# Design review: a minibinder for a Planctomycetota HIT family protein

The target is a histidine triad (HIT) family protein from a Planctomycetota bacterium, and the binder is a helical miniprotein of 79 residues.

Target sequence (possibly one domain of the protein): MRNPDCIFCKIIAGEIPSVQVYGDDRVVAFLDINPIAPGHTLLVPREHHATLPETPPEVLAALMAAARPVAQGLLAATRGEGFNFFQFNGACSGQEVMHLHFHLIPRRARDGVSFQWKQGRYREGEMAALGERIRGAIRCV

Starting binder: GGGSLSDAEAEKAALALFAKFFKKNLGNQDAWQELFDAAENDDEKKIKKLLKKVDPKADLSDEVIEKFMKLIKQLGKAF

Here is the predicted structure of the unmutated complex.
């Protein structure tokens, strides 16, 4: 499934140039033009799916299968000491392109990159109660 | 007189200009930042100057520039 208005679908189709570093029948990976760090890579399914919950399980499996060799190659080529692996779902979470994509960002000690969040808190009893509701909701999907 | 470009023709021209910019400026982060900033600020004069550097024969009609800036804004969200 392809969306002709999607910037990532255009990149996957070759209509917009990219530096592709991986490809198989279901998955493409290419460098981020505006990287957080050298080697910053986007891993995307060829099929257009907006978010993780909307993506067929077999496509998610193909993405994770590809993530391993892509991560190994990135670490070797950049001499990375580690990497961040993350993905956003929905505008409120920072997703701006509605085509599922994972970020792989090679990291080294003291590379000047930081990610910071303010800690949240639970009121008394709320964590256990929420856990029960989440377990129940998962069983109904 | 003369006709203007169709949407499809303007989009094709904008993609061709982007491909030239991409090829000439790959890995040049200052050039990329300048391009993304110009598009975000709707700075058409800056966009035209940047495009002339990569293709002196560039079609800088309003239709092509509109499609090009839309593309760069989309890429700025992607990257």
């Amino acid at each position: 499934m392809r969306n002709p208005d999607c910037i990532f679908c255009k990149i996957i189709a070759g209509e917009i140039p990219s530096v592709q570093v991986y490809g198989d029948d279901r998955v493409v990976a290419f460098l981020d033009i505006n990287p957080i760090a050298p080697g910053h890579t986007l891993l995307v399914p060829r099929e257009h799916h907006a978010t993780l919950p909307e993506t067929p399980p077999e496509v998610l499996a193909a993405l994770m299968a590809a993530a391993r060799p892509v991560a190994q190659g990135l670490l070797a080529a950049t001499r990375g000491e580690g990497f961040n692996f993350f993905q956003f779902n929905g505008a409120c979470s920072g997703q701006e392109v509605m085509h599922l994509h994972f970020h792989l960002i090679p990291r080294r000690a003291r590379d000047g990159v930081s990610f910071q969040w303010k800690q949240g808190r639970y009121r008394e009893g709320e964590m256990a109660a929420l856990g029960e509701r989440i377990r129940g909701a998962i069983r109904c999907v | 007189g003369g006709g203007s470009l169709s949407d499809a023709e303007a989009e094709k021209a904008a993609l061709a200009l982007f491909a030239k910019f991409f090829k000439k400026n790959l890995g040049n982060q200052d050039a990329w930042q300048e391009l993304f900033d110009a598009a975000e600020n709707d700075d058409e004069k800056k966009i035209k100057k940047l495009l002339k550097k990569v293709d002196p024969k560039a079609d800088l009609s309003d239709e092509v520039i509109e499609k090009f800036m839309k593309l760069i804004k989309q890429l700025g969200k992607a990257f």

The site on the target includes a short helix bearing I7, F8, K10 and I11, a largely nonpolar loop from I16 to V19, and a second loop carrying D32, I33 and N34. The binder initially meets it with helices 1, 2 and 4 and its C-terminal tail.

Every structure and binding verdict here comes from computation, with no experimental measurement behind it. Each step is compared with the baseline, the best design up to that point, and is carried forward only where stated.

## 1. L15I

Binder L15, in helix 1, rests against target I16. With isoleucine there, predicted binding is essentially unchanged. The new side chain only grazes target E15, so the lost I16 contact seems to matter little in this pose.

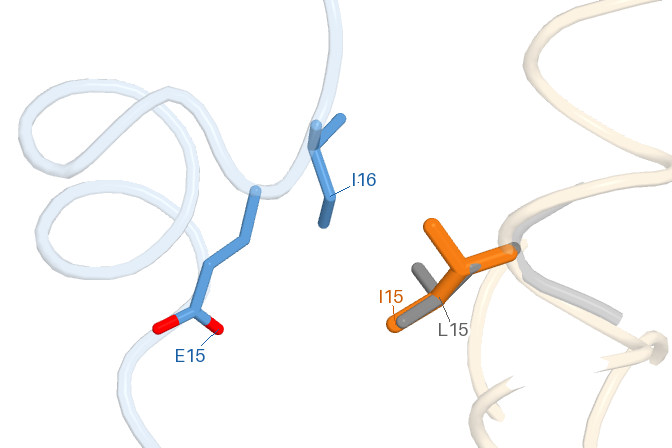
L15I near target E15 and I16, with the old side chain gray, the new one orange and target residues blue. The close-ups each come from a single predicted structure, whose polar contacts are dashed; the text counts only contacts that most of the models share.

## 2. F79Y

The binder's terminal F79 lies against target I11, F30, D32, I33 and L42, and its backbone hydrogen-bonds to N34. The tyrosine variant is a comparable predicted binder. It loses I11 and the hydrogen bond but keeps the other contacts, suggesting that either ring fits.

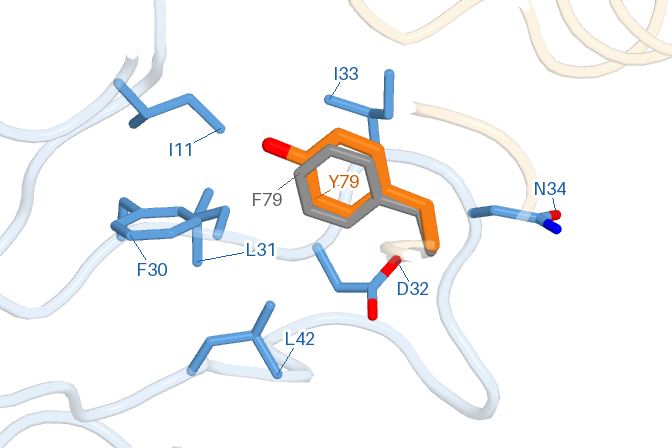
F79Y among target I11, F30, D32, I33, N34 and L42.

## 3. F22Y and E66K

Binder F22, in helix 1, covers target P17 and S18, while E66 in helix 4 has no lasting target contact. Together the replacements give a much poorer predicted binder. Y22 adds target I33 and a hydrogen bond to the V19 backbone, K66 stays uninvolved, and binder Q29 loses its bond to target N34. Burying a hydroxyl may be costly, but neither replacement is isolated.

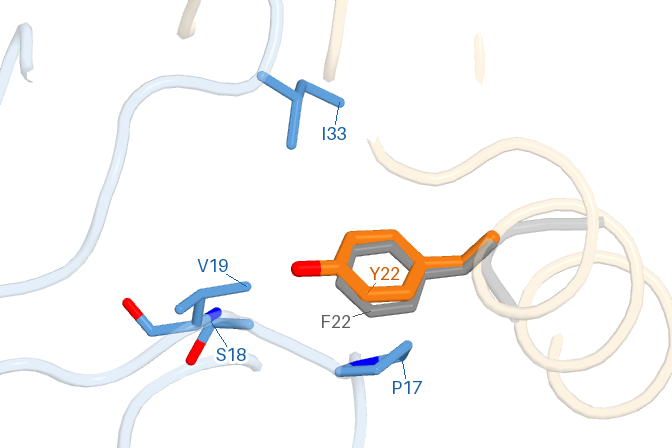
F22Y beside target P17, S18, V19 and I33.

## 4. Q29M

In helix 2, binder Q29 hydrogen-bonds to target N34 and the backbone of I33. Methionine makes this a poorer predicted binder. It lacks the amide that forms those bonds and finds no stable contact instead, which probably explains the loss.

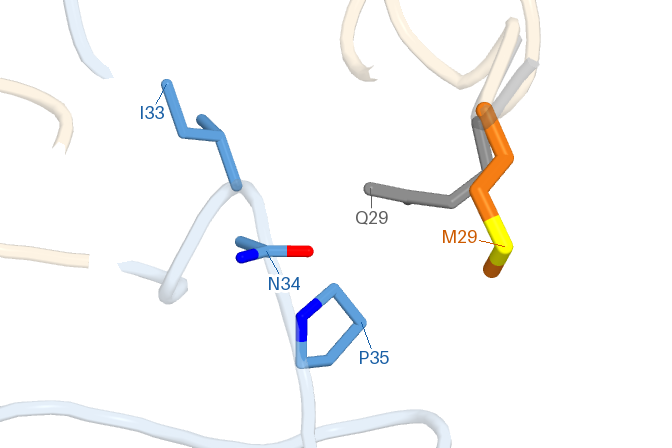
Q29M near target I33, N34 and P35.

## 5. F18Y and L71I

Binder F18, in helix 1, sits on target I16 and P17, and L71 in helix 4 just brushes target I7 and I16. The double replacement is a better predicted binder and becomes the baseline.

Y18 keeps both contacts, I71 settles against target I7, and the pose shifts. Binder F36 now meets target N34, while the backbones of binder G76 and A78 hydrogen-bond to target N34 and H101, respectively. Binder Q29 gives up its N34 bond, and F79 leaves target I11 and F30. The gain may come from this reseating, and neither replacement can take sole credit.

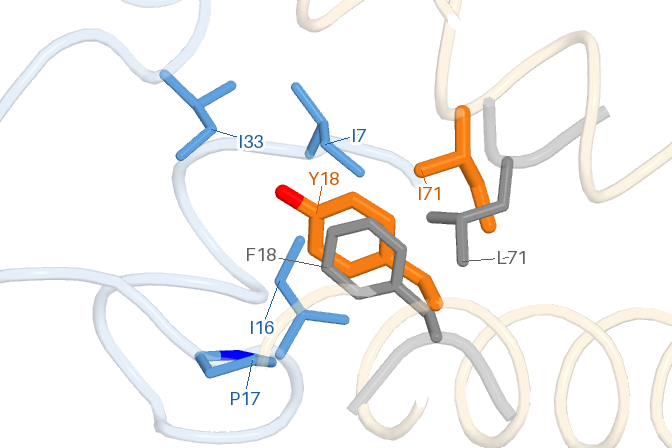
F18Y and L71I with target I7, I16, P17 and I33.

## 6. L15I

Binder L15 still touches target I16 in the shifted pose. This time isoleucine yields a better predicted binder, which is carried forward. Unlike in step 1, it keeps hold of I16. The value of its branched shape apparently depends on how helix 1 is seated.

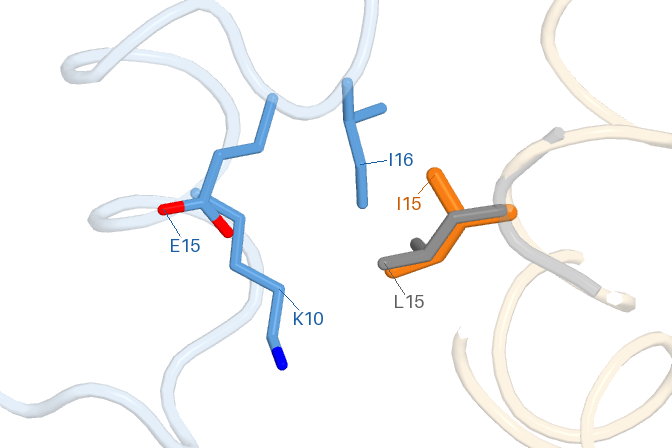
L15I beside target K10, E15 and I16.

## 7. F22I

Binder F22 now spans target P17, S18 and I33. The isoleucine variant is a far poorer predicted binder. It reaches only P17, and binder L26 loses target V19. Hydrophobicity alone seems insufficient, since bridging the two target loops probably takes a broad ring.

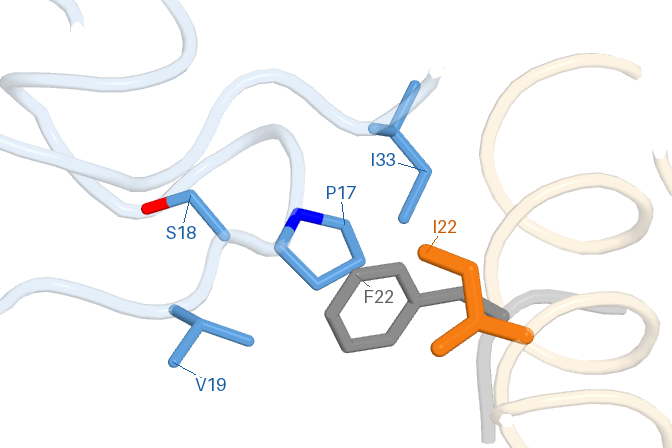
F22I with target P17, S18, V19 and I33.

## 8. F22A and A78G

These replacements trim binder F22, on target P17, S18 and I33, and the tail's A78, on target I36. A much poorer predicted binder results. A22 makes no persistent contact, G78 only skims target E96, and binder L26 again loses V19. Removing the ring could be enough to explain this, leaving glycine's share unknown.

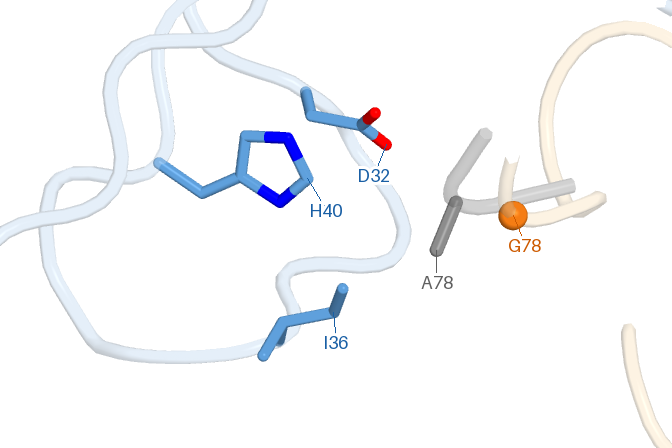
A78G near target D32, I36 and H40.

## 9. L75Y

Binder L75, in helix 4, leans on target I7. Tyrosine here makes a far poorer predicted binder. It touches more of the target, adding F8, I11 and I33, and binder Q74 gains a hydrogen bond to the I7 backbone. However, binder I71 comes off I7. The bulky, polar-tipped ring may disturb the helix's fit in this nonpolar patch.

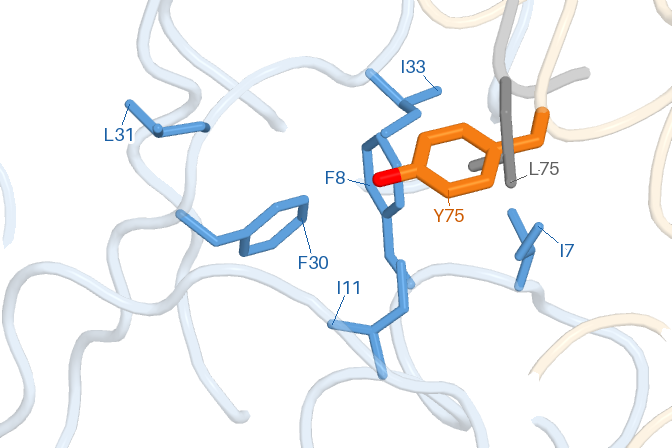
L75Y among target I7, F8, I11 and I33.

## 10. I15M and F22K

Binder I15 contacts target I16, and F22 bridges target P17, S18 and I33. The combination is a much poorer predicted binder. No reliable pose emerges, so new contacts cannot be assigned. A charge on this mostly nonpolar surface is a plausible cause, though methionine may contribute.

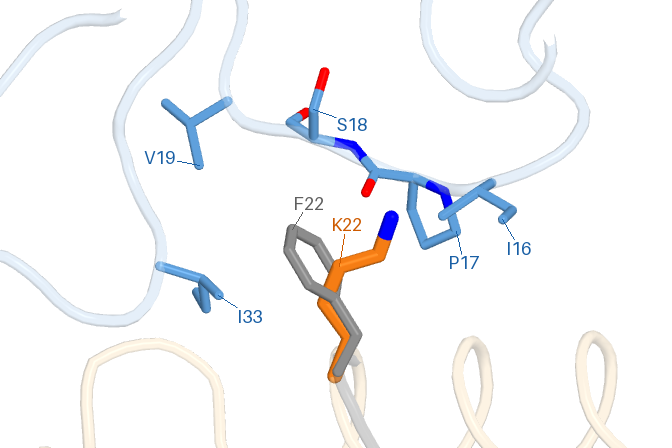
F22K, laid onto the earlier design's pose, near target I16, P17, S18 and I33.

## 11. F36L and L75A

Binder F36, in helix 2, lies over target I33 and N34, and L75 rests on target I7. Shrinking both leaves a far poorer predicted binder. L36 retains only N34, A75 makes glancing contact with I7, D32 and I33, and binder I71 loses I7. Thinner hydrophobic packing at either position could be responsible.

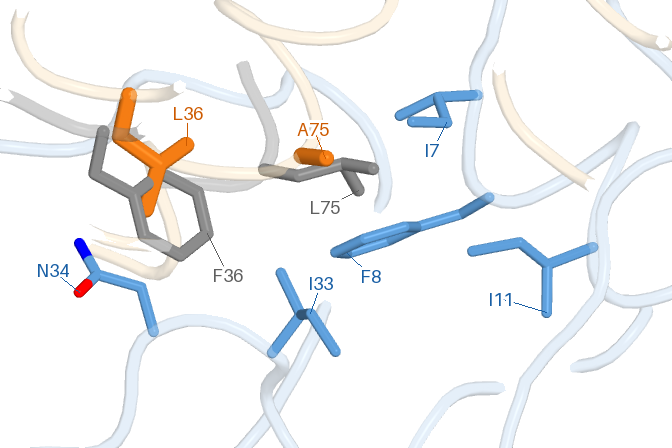
L75A and F36L with target I7, F8, I33 and N34.

## 12. F22E and I71L

Binder F22 covers target P17, S18 and I33, while I71 presses on target I7. This pair is a much poorer predicted binder. E22 scarcely reaches P17, and L71 returns to brushing I7 and I16. A carboxylate is probably a poor substitute for the ring, but both replacements weaken packing.

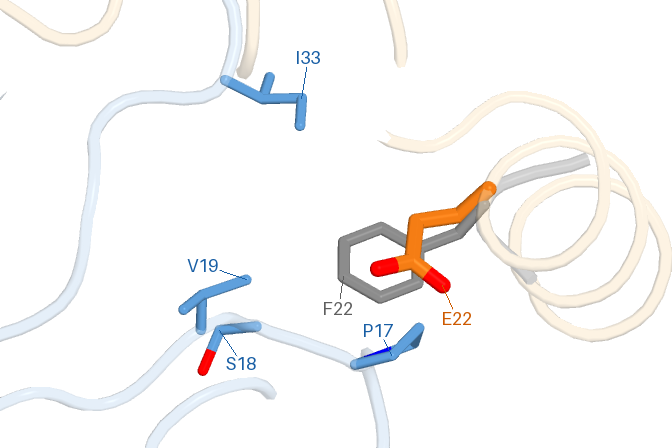
F22E near target P17, S18, V19 and I33.

## 13. Y18M

Binder Y18 lies across target I16 and P17. With methionine, the design is a far poorer predicted binder. M18 hardly touches I16, and binder F22 and F36 both lose target I33. The ring, a natural partner for proline, seems to help position the other aromatics too.

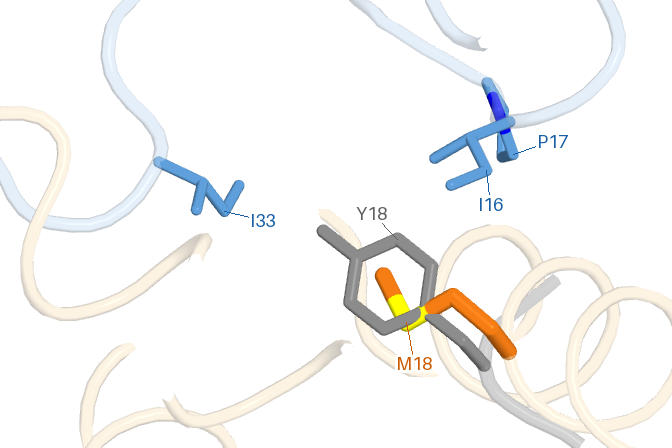
Y18M beside target I16, P17 and I33.

## 14. G76L

At the end of helix 4, binder G76 hydrogen-bonds through its backbone to target N34. The leucine variant is a poorer predicted binder. The bond survives and the side chain meets N34, but binder F22 loses target I33 and I71 loses target I7. The added bulk may nudge the binder out of place.

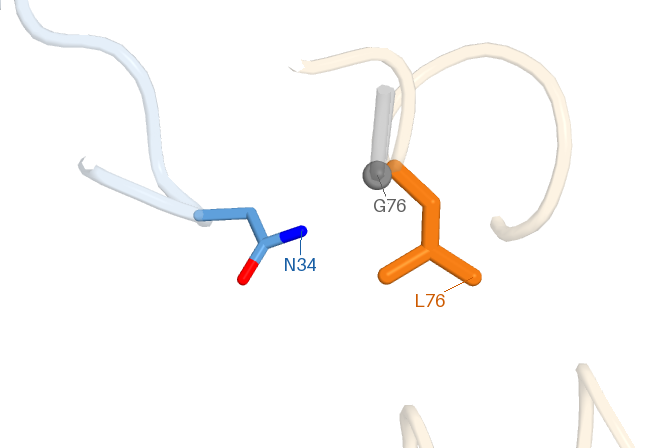
G76L next to target N34.

## 15. A19P and F79E

Binder A19, in helix 1, touches target P17, and F79, since the pose shift, rests on target I36, F86 and F88. Replacing both gives a much poorer predicted binder. The model finds no dependable pose. Proline could break the helix, and glutamate puts a charge near nonpolar residues, but their effects cannot be separated.

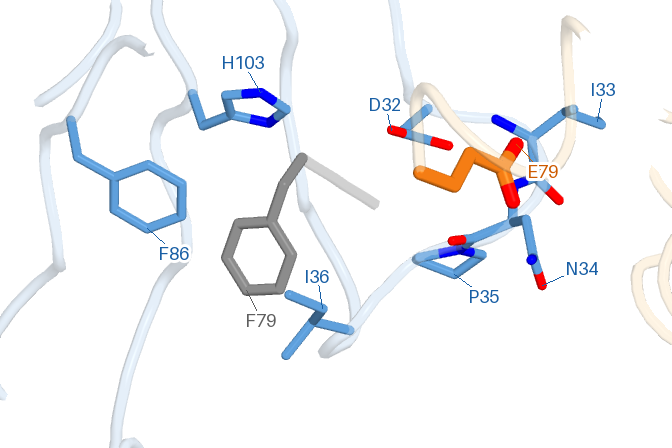
F79E, laid onto the earlier design's pose, near target N34, I36, F86 and H103.

## 16. L75Q

Binder L75's partner is target I7. Glutamine produces a poorer predicted binder. It keeps I7 and adds target I33, so contacts alone do not explain the decline. Placing an amide between isoleucines probably costs more than the extra contact returns.

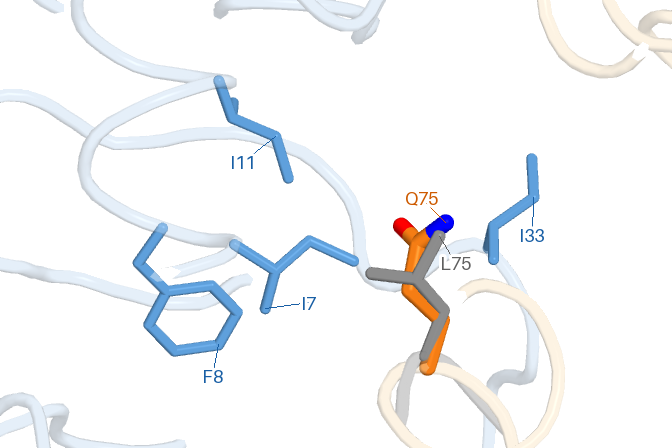
L75Q among target I7, F8, I11 and I33.

## 17. E9S

Binder E9, in helix 1, has no regular contact with the target. The serine variant is neither a better nor a poorer predicted binder. S9 also stays clear, as expected for a position outside the interface.

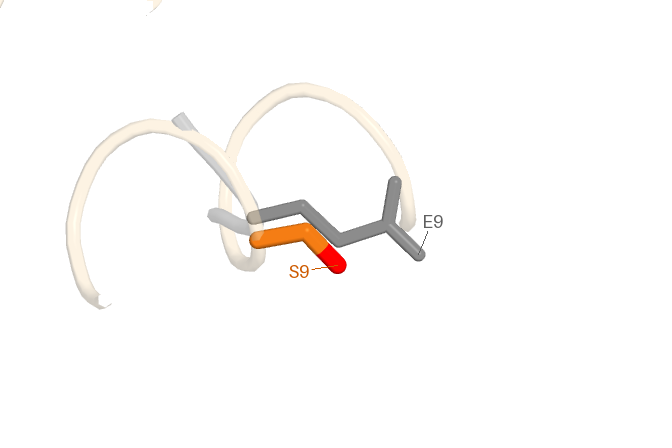
E9S, with no target residue close enough to draw.

## 18. F22S

Binder F22, on target P17, S18 and I33, is replaced alone. Serine leaves a far poorer predicted binder. It holds none of those contacts, supporting the inference that this position needs a large nonpolar face.

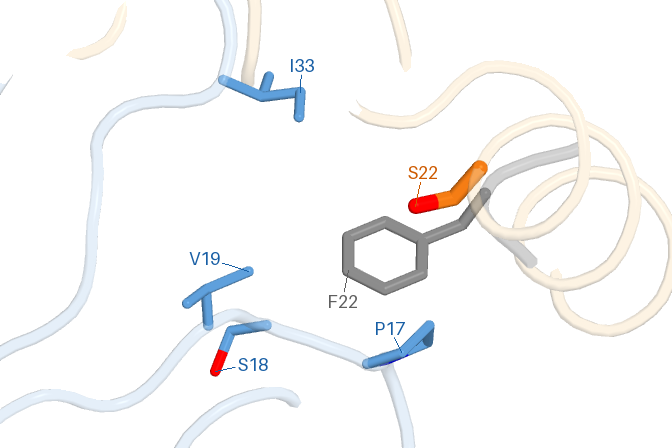
F22S near target P17, S18, V19 and I33.

## 19. F79N

Binder F79 sits against target I36, F86 and F88. The asparagine variant is a better predicted binder and becomes the baseline. N79 keeps F88 and forms backbone-to-backbone hydrogen bonds with target E96 and V97. A smaller, neutral side chain may let the tail move close enough to pair with that loop.

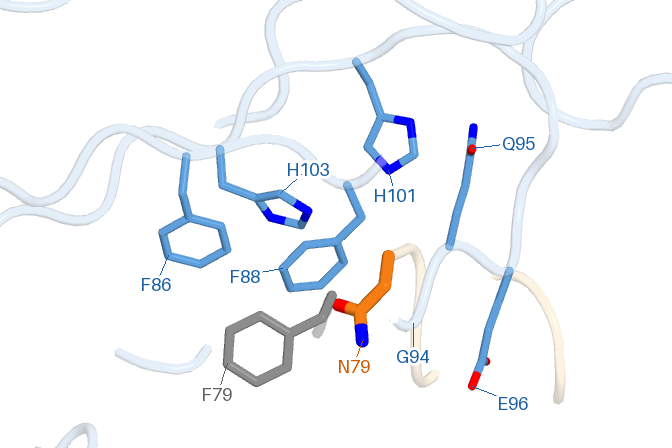
F79N among target F86, F88, E96, H101 and H103.

## The resulting design

The best design comes from step 19 and carries L15I, F18Y, L71I and F79N. It is a far better predicted binder than the start, with a confidently modelled interface.

Final binder: GGGSLSDAEAEKAAIALYAKFFKKNLGNQDAWQELFDAAENDDEKKIKKLLKKVDPKADLSDEVIEKFMKIIKQLGKAN

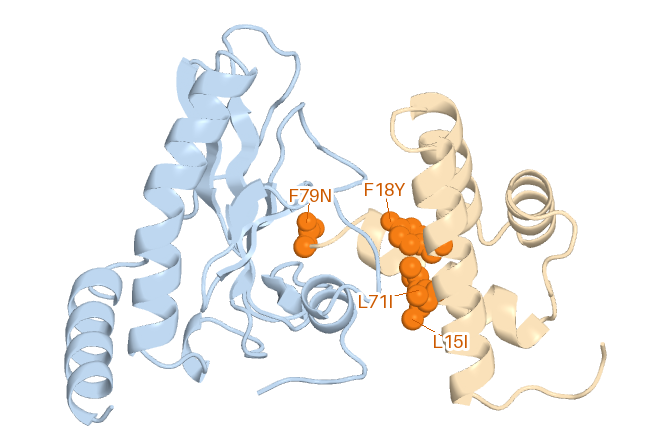
The whole final complex, with the target pale blue, the binder pale orange and side chains that differ from the start as orange spheres.

## What this target wants

The predictions favor aromatic rings over the target's I16–S18 loop and I33. Binder position 22 prefers phenylalanine, as every variant replacing it fares much worse. Position 18 suits a ring, with tyrosine in the best design, and isoleucine suits position 15 once the pose shifts. Binder W32 and F36 also cover target I33, while A19 on target P17, L26 on V19 and a salt bridge from E11 to K10 complete this face, though none of these is tested alone.

Target I7 appears to want medium-sized aliphatic side chains, supplied by binder I71 and L75. Beyond them, the modelled interface relies heavily on backbone hydrogen bonds: binder G76 to target N34, A78 to H101 and H103, and N79 to E96 and V97. Glycine at 76 and asparagine at 79 are favored there.

The predictions argue against small or polar residues at binder position 22, losing the ring at 18, tyrosine or glutamine at 75, and bulk at 76. They also caution against judging a replacement by its own contacts, since several that touch more of the target loosen packing elsewhere.